Engineer: A phenylalanine, large and oily, sits on a helix of the phosphocarrier protein HPr from Bacillota, with a lysine and an arginine in the loop just before it. That is the target site, and the binder is an antibody Fv.

The target sequence is MKQFSYTITGEQGLHARGAGKLVKEAQNFMSNISIVYNQRIENLKRLFTVACLGVKQGDLVTIRVEGNDEAEAATTLENYFRENL

The starting design is VH: QVQLVQSGAEVKKPGSSVKVSCKASGGSINDYIIGWVRQAPGQGLEWVGSVVALFDFENYARKFQGRVTITADKSSNIAYMELTSLRFEDTAVYYCARQEIRGYSYGSYRFDGGLKVWGQGTTVTVSS VL: QSALTQPPSASGSPGQSVTISCTGTYNDIGYENYFSWYQQHAGKVPKLMIFENSKRASGVPDRFSGSKSGNTASLTVSGLQAEDEADYYCSSEGESRTSLVFGGGTKLTVL

The two are predicted to dock like this:
């Protein structure tokens, strides 16, 4: 299992379009991928779930990745967060 | 009143491509999920894929992955379905249909769960 | 092939009730288990009858009812009328609630 935490810096937070793009990135990988936020653990591949989390600028999220491609997935997702969120 | 109006019937050769349009009226395409459903002659309904313009998100049935592209043009309120490498078995009526996205509060979305409004269908015939 | 199993046909006499079943065949299909039902008369576009398991679409008579138990949805048509003769399809929403799976359809005959 790999995981990382990230503090959202974008003023838009994780809104509908940002959620959609993030979900697409997560769906490229075979690993199970979870987002941990406000004591919730949710599947990062589920558009409805991610879009409804309400993650805002300044909020901390933790991404958990478990599977055969977990190392590549965690690295790609962490870079995605840093570059886009 | 929301309506979905599709482009006209098409006759195509095997190996070619088809692009069907679906124009929404009576609301913004951002408020809907536009799904594409086909029905081959004498056969049942088959989901091809959907676009969620609000989220810039597309999803396709596994069977069509790699051959289908579904897009939405928010400025014209038109969704498109393009199917490539056409086969005889792709002969069908292709429907667009919509389901609503409802927000109860900021950052919270709910879906009605059903395809409430259907386009008239576009007959695509693949023949040599 | 469909991940949702429906009987290929059903029948009843005018005034009777008929129930059409729809059972999921994949483990993660409809993980929130939201089922919908569509009616299609020959040569017509499909019409939404039931959504979110049991909610009737606008203009659908109350003799159409839907229910769900586990991974099985049911459409019950009471007080059968001749115009109820049609094909009926169930559907379930997928993981993102933006994908759909349809059953193979049930031809309802009114005898």
């Amino acid at each position: 299992m790999k995981q990382f935490s990230y503090t959202i810096t974008g003023e838009q937070g994780l809104h509908a379009r940002g959620a959609g793009k993030l979900v697409k990135e997560a769906q490229n990988f075979m690993s199970n991928i979870s987002i941990v936020y406000n004591q919730r653990i949710e599947n990062l591949k589920r558009l409805f779930t991610v879009a409804c989390l309400g993650v805002k600028q300044g909020d901390l999220v933790t991404i958990r990745v478990e599977g055969n491609d977990e190392a590549e997935a965690a690295t790609t997702l962490e870079n995605y967060f840093r570059e886009n969120l | 009143q929301v309506q979905l109006v599709q482009s006209g019937a098409e006759v195509k050769k095997p190996g070619s491509s088809v692009k069907v349009s679906c124009k929404a009226s009576g609301g913004s395409i951002n408020d809907y999920i536009i799904g594409w459903v086909r029905q081959a002659p004498g056969q049942g309904l088959e989901w091809v894929g959907s676009v969620v313009a609000l989220f810039d998100f597309e999803n396709y049935a596994r069977k069509f992955q790699g051959r289908v592209t579904i897009t939405a043009d928010k400025s014209s309120n038109i969704a498109y379905m393009e199917l490539t490498s056409l086969r005889f078995e792709d002969t069908a009526v292709y429907y667009c249909a919509r389901q609503e996205i409802r927000g109860y509060s900021y950052g919270s979305y709910r879906f009605d769960g059903g395809l409430k409004v259907w386009g008239q269908g576009t007959t695509v015939t693949v023949s040599s | 092939q469909s991940a949702l199993t429906q009987p290929p046909s059903a029948s009843g006499s005018p005034g009777q009730s008929v129930t059409i079943s729809c059972t999921g065949t994949y483990n993660d299909i409809g993980y929130e288990n939201y089922f919908s039902w569509y009616q299609q008369h020959a040569g017509k576009v499909p019409k939404l009858m039931i959504f979110e398991n049991s909610k009737r679409a606008s203009g659908v008579p109350d003799r159409f009812s839907g229910s769900k138990s586990g991974n099985t949805a049911s459409l019950t048509v009471s007080g059968l009328q001749a115009e109820d003769e049609a094909d009926y399809y169930c559907s379930s929403e997928g993981e993102s609630r933006t994908s759909l799976v349809f059953g193979g359809g049930t031809k309802l005959t009114v005898l």

What should I know before looking at replacements?

Analyst: All the structures and outcomes here are computed, and none comes from an experiment. Numbering runs sequentially along each chain, so that phenylalanine is the target's Phe48. The starting design has no reliable placement on the target. Each step is compared with the running best, which is initially that design.

Engineer: The first step is heavy-chain p.Phe57Val, in CDR-H2. What does the phenylalanine touch, and how does valine fare?

Analyst: Without a trustworthy pose, I can't assign it any contacts. The replacement is predicted to be harmful. The variant's placement is also uncertain, so losing aromatic surface is only a possible explanation.

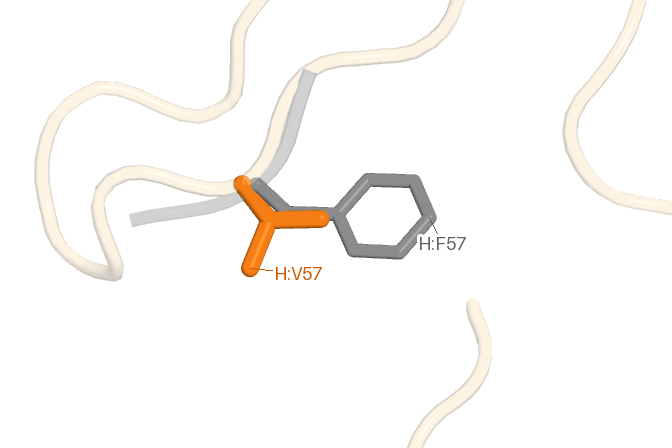
Heavy-chain p.Phe57Val, with no target residue near enough to draw; close-ups show the old side chain in gray, the new in orange and target residues in blue. Only one of the repeated predictions is pictured each time, with dashes for its possible hydrogen bonds; a bond that most other predictions lack is treated as absent in the text.

Engineer: What about heavy-chain p.Leu54Asn together with p.Asp56Lys, in the same loop?

Analyst: Neither old residue has known partners. Together the replacements are predicted to be harmful, and the pose stays unresolved. One trades a hydrophobic side chain for a polar one and the other reverses a charge, but I can't tell which matters.

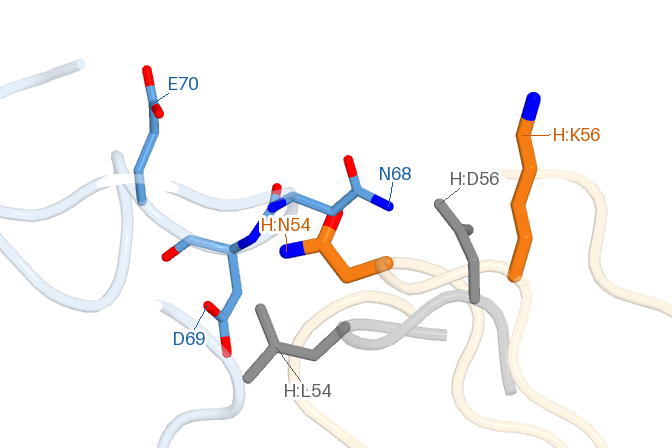
Heavy-chain p.Leu54Asn and p.Asp56Lys, shown with target Asn68, Asp69 and Glu70.

Engineer: And heavy-chain p.Phe57Gln?

Analyst: Again the phenylalanine's contacts are unknown, and again the prediction is harmful. No dependable pose emerges. Glutamine is longer and more polar than valine, yet both fall short, which hints that the ring itself is useful.

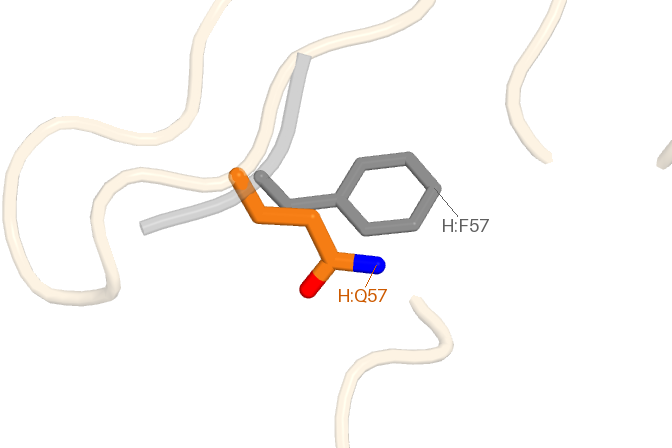
Heavy-chain p.Phe57Gln, with no target residue within drawing range.

Engineer: In CDR-H3, how does heavy-chain p.Tyr106Pro do?

Analyst: The tyrosine has no contacts I can rely on. This step is predicted to be helpful and becomes the running best. The binder now has a credible pose, with the proline resting against target His15 and Gly54. Proline restricts the backbone, so it may hold this long loop in a shape that suits the site, although removing the bulky tyrosine could also contribute.

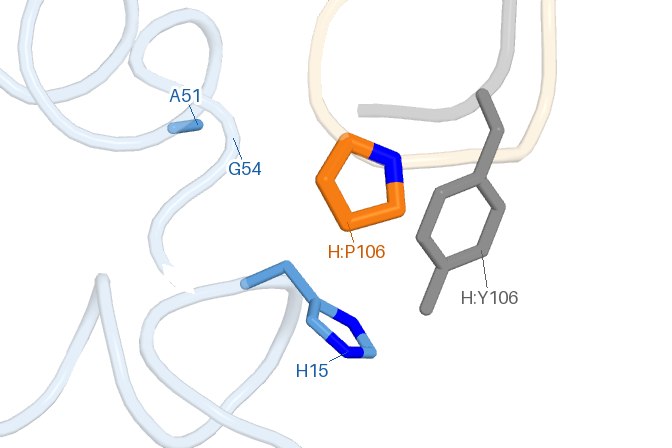
Heavy-chain p.Tyr106Pro, shown with target His15, Ala51 and Gly54.

Engineer: Next door is heavy-chain p.Gly107Trp. What happens there?

Analyst: The glycine only grazes target Ala51, Cys52 and Gly54. Tryptophan is predicted to be very harmful. The model can no longer place the binder with confidence, probably because such a large, rigid ring doesn't fit where the loop runs close to the target.

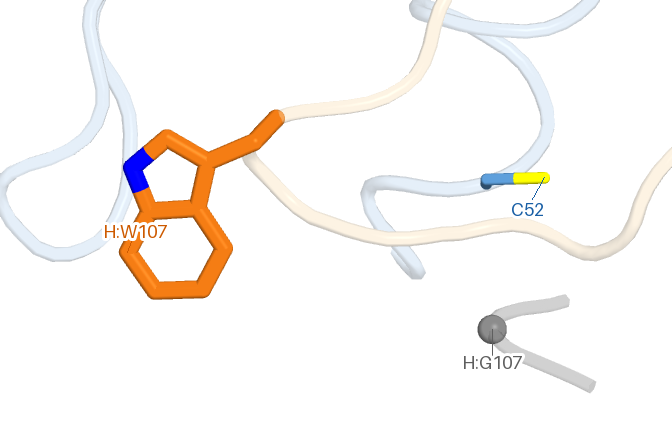
Heavy-chain p.Gly107Trp, shown with target Cys52.

Engineer: Take heavy-chain p.Phe111Lys in CDR-H3 with light-chain p.Gly30Arg in CDR-L1.

Analyst: The phenylalanine lies against target Phe48 and Cys52, while the glycine has no lasting contact. The pair is predicted to be harmless but no real improvement, so the running best stands. The lysine keeps Phe48 and gives up Cys52, and the arginine just brushes target Ser34, Ile41, Glu42 and Asn43.

Elsewhere, heavy-chain Ile101 reaches Phe48, and light-chain Tyr31 hydrogen-bonds to target Glu42 and the backbone of Asn43. Against that, heavy-chain Asp56 loses its backbone hydrogen bond to target Lys24, heavy-chain Pro106 leaves His15, and heavy-chain Tyr109 leaves Ala51. The gains and losses may simply cancel.

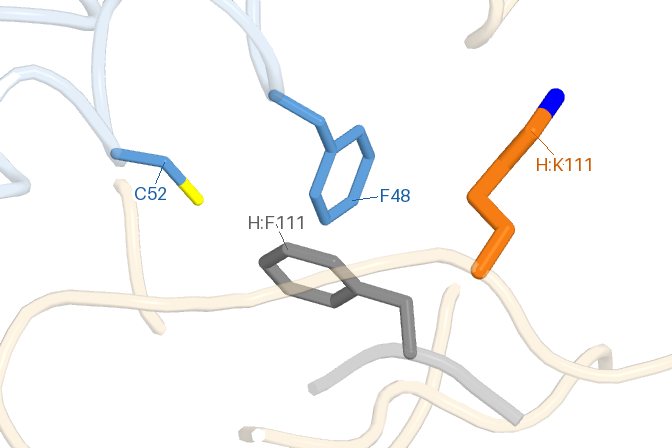
Heavy-chain p.Phe111Lys, shown with target Phe48 and Cys52.

Engineer: What if heavy-chain p.Phe111Lys comes with light-chain p.Ser96Thr, in CDR-L3?

Analyst: The phenylalanine starts on Phe48 and Cys52 as before, and the serine makes glancing contact with target Arg46 and Phe48. This combination is predicted to be helpful, and both replacements enter the running best.

The threonine packs against target Lys45, the new lysine stays on Phe48, and heavy-chain Ile101 joins it. Heavy-chain Tyr109 comes off Ala51, and light-chain Thr98 comes off Phe48. Threonine's extra methyl may suit the hydrocarbon stem of Lys45, and a lysine's own stem can lie along an aromatic ring. Neither replacement appears alone, so the credit belongs to the pair.

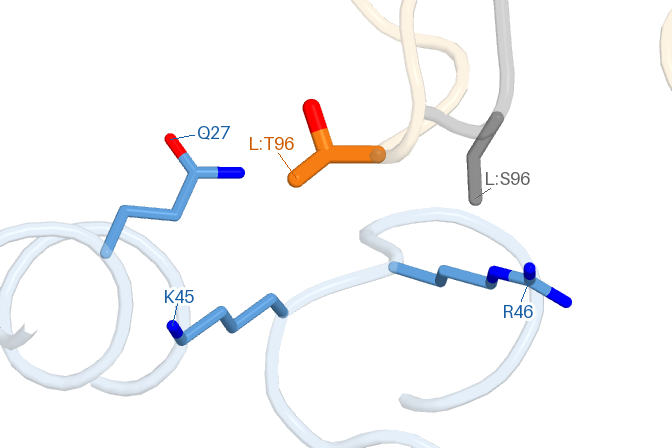
Light-chain p.Ser96Thr, shown with target Gln27, Lys45 and Arg46.

Engineer: Heavy-chain p.Phe55Tyr adds just a hydroxyl in CDR-H2. What does it do?

Analyst: The phenylalanine sits among target Ala16, Leu47, Phe48 and Ala51. Adding the hydroxyl is predicted to be harmful. Tyrosine touches the same residues, so lost contacts are not the explanation. Those neighbors are all nonpolar, and the likely cost is shielding a hydroxyl from water without giving it a hydrogen-bond partner.

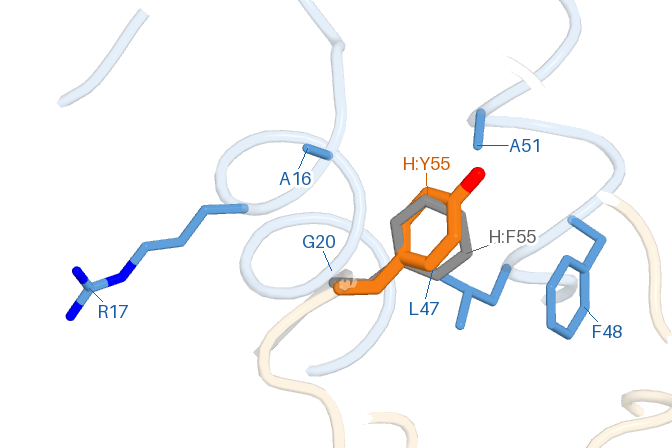
Heavy-chain p.Phe55Tyr, shown with target Ala16, Arg17, Gly20, Leu47, Phe48 and Ala51.

Engineer: How about heavy-chain p.Gly107Asn?

Analyst: In the running best, this glycine lightly touches target Ala51 and Cys52. Asparagine is predicted to be helpful and is carried forward. It hydrogen-bonds to the backbone of target Gln12 and Val55, packs against Leu14 and Gly54, and makes a backbone-to-backbone hydrogen bond with Gly54. Light-chain Arg97 also settles against target Arg46. A compact amide can apparently pair with exposed backbone here, where tryptophan seems too bulky.

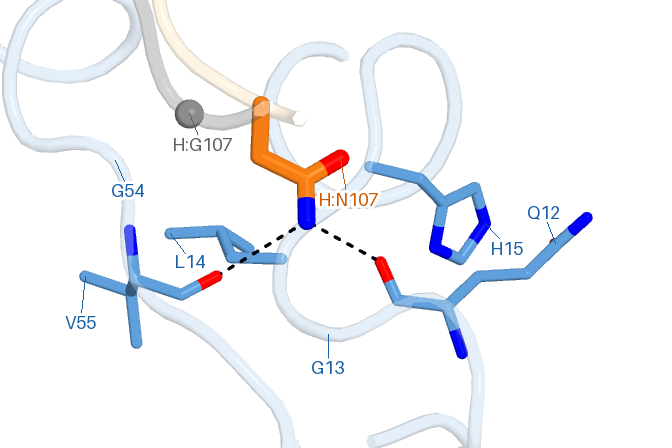
Heavy-chain p.Gly107Asn, shown with target Gln12, Gly13, Leu14, His15, Gly54 and Val55.

Engineer: Back in CDR-H2, what comes of heavy-chain p.Phe57Asp?

Analyst: We can now see the ring lying across target Gly20, Val23, Lys24, Gln27 and Leu47. Replacing it with aspartate is predicted to be severely harmful, and the pose becomes unreliable. Target Lys24 might look like a partner for an acid, but glycine leaves a hollow in the helix surface, edged by hydrophobic groups. A short, charged side chain presumably can't cover that patch.

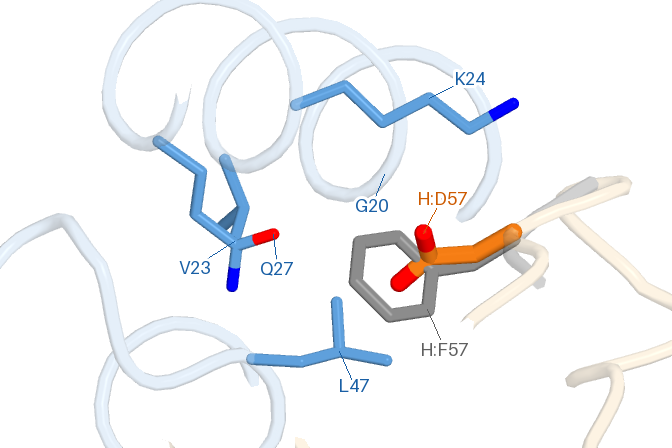
Heavy-chain p.Phe57Asp, shown with target Gly20, Val23, Lys24, Gln27 and Leu47.

Engineer: Heavy-chain p.Lys111Tyr puts a ring at that position again. How does it fare?

Analyst: The lysine packs against target Phe48. For tyrosine, the prediction is strongly harmful. It still touches Phe48, and heavy-chain Tyr109 even gains target Cys52, so the contacts don't account for the result. The earlier phenylalanine was compatible with a credible pose, so I wouldn't conclude that every ring is excluded.

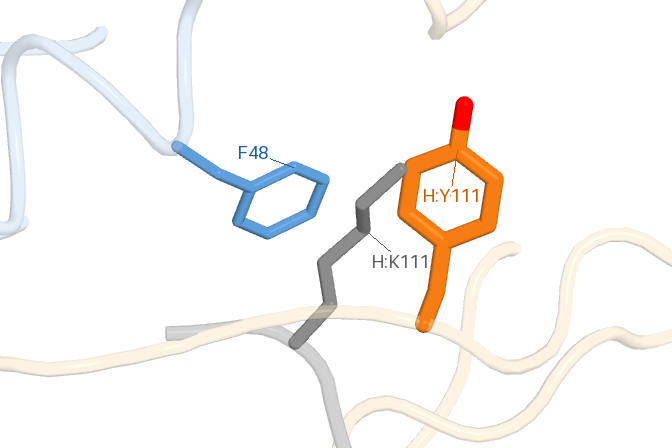
Heavy-chain p.Lys111Tyr, shown with target Phe48.

Engineer: What does heavy-chain p.Phe57Val do in the current running best?

Analyst: The phenylalanine still spans target Gly20, Val23, Lys24, Gln27 and Leu47. Here valine is predicted to be harmful by a wide margin. It keeps Gly20, Lys24 and Leu47 but falls short of Val23 and Gln27, and neighboring heavy-chain Asp56 loses target Arg17. Being hydrophobic seems insufficient without the ring's reach and breadth.

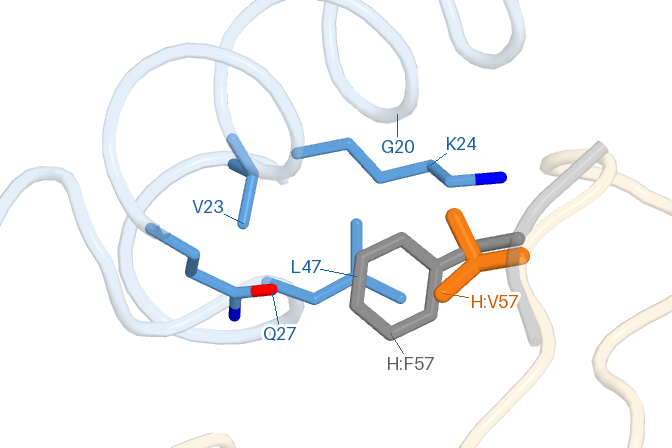
Heavy-chain p.Phe57Val, shown with target Gly20, Val23, Lys24, Gln27 and Leu47.

Engineer: And heavy-chain p.Phe57Thr with heavy-chain p.Ser108Met?

Analyst: The phenylalanine covers that same patch, and the serine, in CDR-H3, hydrogen-bonds to the backbone of target Cys52. This step is predicted to be very harmful, leaving no dependable pose. Threonine is small like valine, and methionine lacks serine's hydroxyl. Either could be responsible, though the result agrees with the other replacements of heavy-chain Phe57.

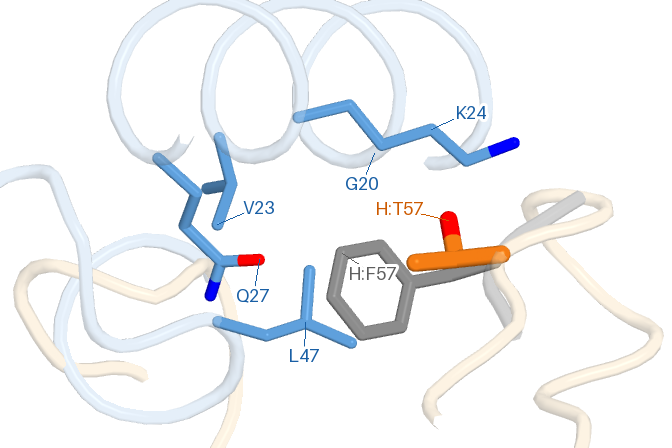
Heavy-chain p.Phe57Thr, shown with target Gly20, Val23, Lys24, Gln27 and Leu47.

Engineer: What about light-chain p.Tyr31Phe in CDR-L1 with light-chain p.Gly94Thr in CDR-L3?

Analyst: Neither old residue touches the target consistently. The pair is predicted to be helpful, and both join the running best. The new residues have no persistent target contact either, but heavy-chain Glu58 gains a backbone hydrogen bond to target Lys24. Any benefit may be indirect, through loop shape or packing within the antibody. The contacts don't settle that or separate the two replacements.

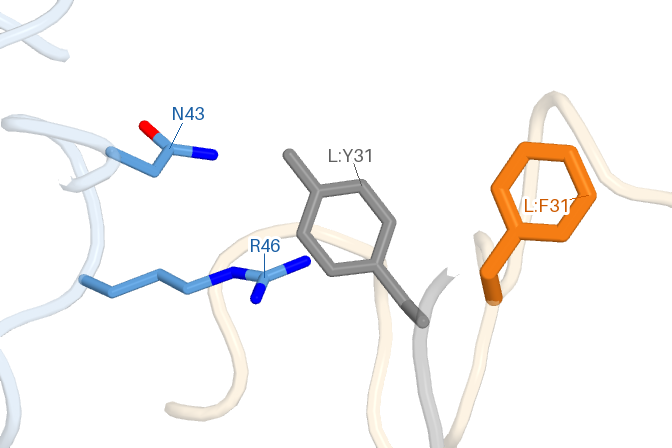
Light-chain p.Tyr31Phe, shown with target Asn43 and Arg46.

Engineer: How does heavy-chain p.Val52Ile, in CDR-H2, turn out?

Analyst: The valine rests on target Leu47. Isoleucine is predicted to be helpful, so it is kept. It packs against target Phe48 instead, and the backbone hydrogen bond to target Lys24 shifts from heavy-chain Glu58 to Asp56. Isoleucine preserves valine's branching and adds a carbon, which plausibly completes the hydrophobic packing around Phe48.

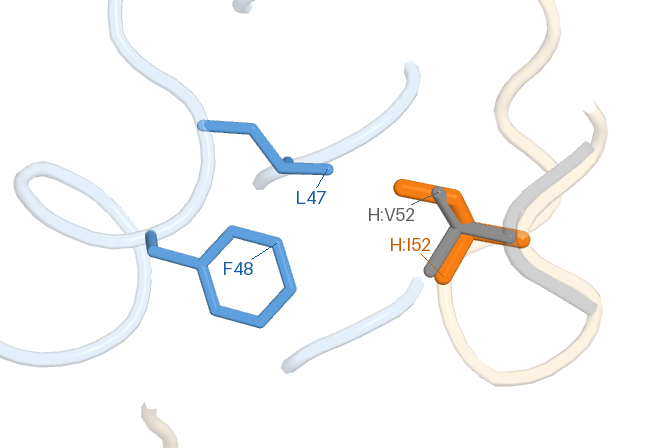
Heavy-chain p.Val52Ile, shown with target Leu47 and Phe48.

Engineer: Which design is best overall?

Analyst: The one from that step. It carries heavy-chain p.Val52Ile, p.Tyr106Pro, p.Gly107Asn and p.Phe111Lys, with light-chain p.Tyr31Phe, p.Gly94Thr and p.Ser96Thr. It is predicted to be far better than the start, and its interface is modelled with confidence.

Its sequence is VH: QVQLVQSGAEVKKPGSSVKVSCKASGGSINDYIIGWVRQAPGQGLEWVGSVIALFDFENYARKFQGRVTITADKSSNIAYMELTSLRFEDTAVYYCARQEIRGYSPNSYRKDGGLKVWGQGTTVTVSS VL: QSALTQPPSASGSPGQSVTISCTGTYNDIGFENYFSWYQQHAGKVPKLMIFENSKRASGVPDRFSGSKSGNTASLTVSGLQAEDEADYYCSSETETRTSLVFGGGTKLTVL

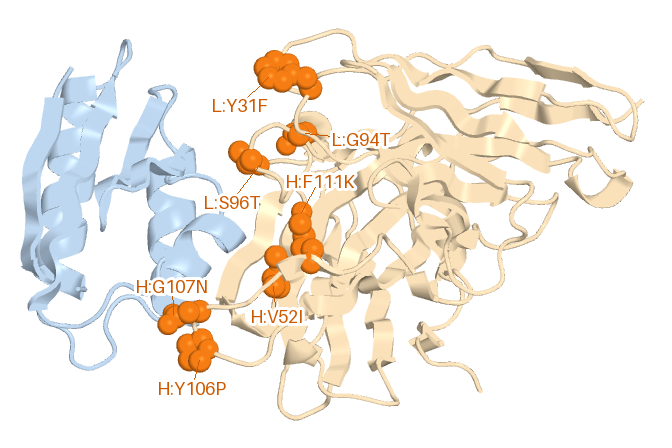
The whole final complex, with the target pale blue, the binder pale orange and the side chains that differ from the start as orange spheres.

Engineer: So what does this target want from a binder?

Analyst: The predictions favor enclosing target Phe48 with hydrocarbon, supplied here by heavy-chain Ile33, Ile52, Phe55, Ile101, Tyr109 and probably the stem of Lys111. They favor phenylalanine at heavy-chain 55, in the nonpolar patch by target Ala16 and Ala51, and at heavy-chain 57, across target Gly20, Val23 and Leu47. In CDR-H3 they favor proline at 106 and a compact asparagine at 107, although the final model retains only that asparagine's packing on target Gly54, without its earlier hydrogen bonds.

At the rim, heavy-chain Glu58 forms a salt bridge with target Lys24, while heavy-chain Asp56 bonds to Lys24 through its backbone and packs on target Arg17. Light-chain Thr98 rests on target Leu47, and light-chain Glu95 makes a backbone hydrogen bond to target Arg46. Light-chain Arg97 also packs on Arg46, but brings like charges together, so it is not clearly a feature to copy.

What the predictions disfavor, all in the heavy chain, is a smaller or polar residue at 57, a tyrosine at 55 or 111, and a side chain as bulky as tryptophan at 107.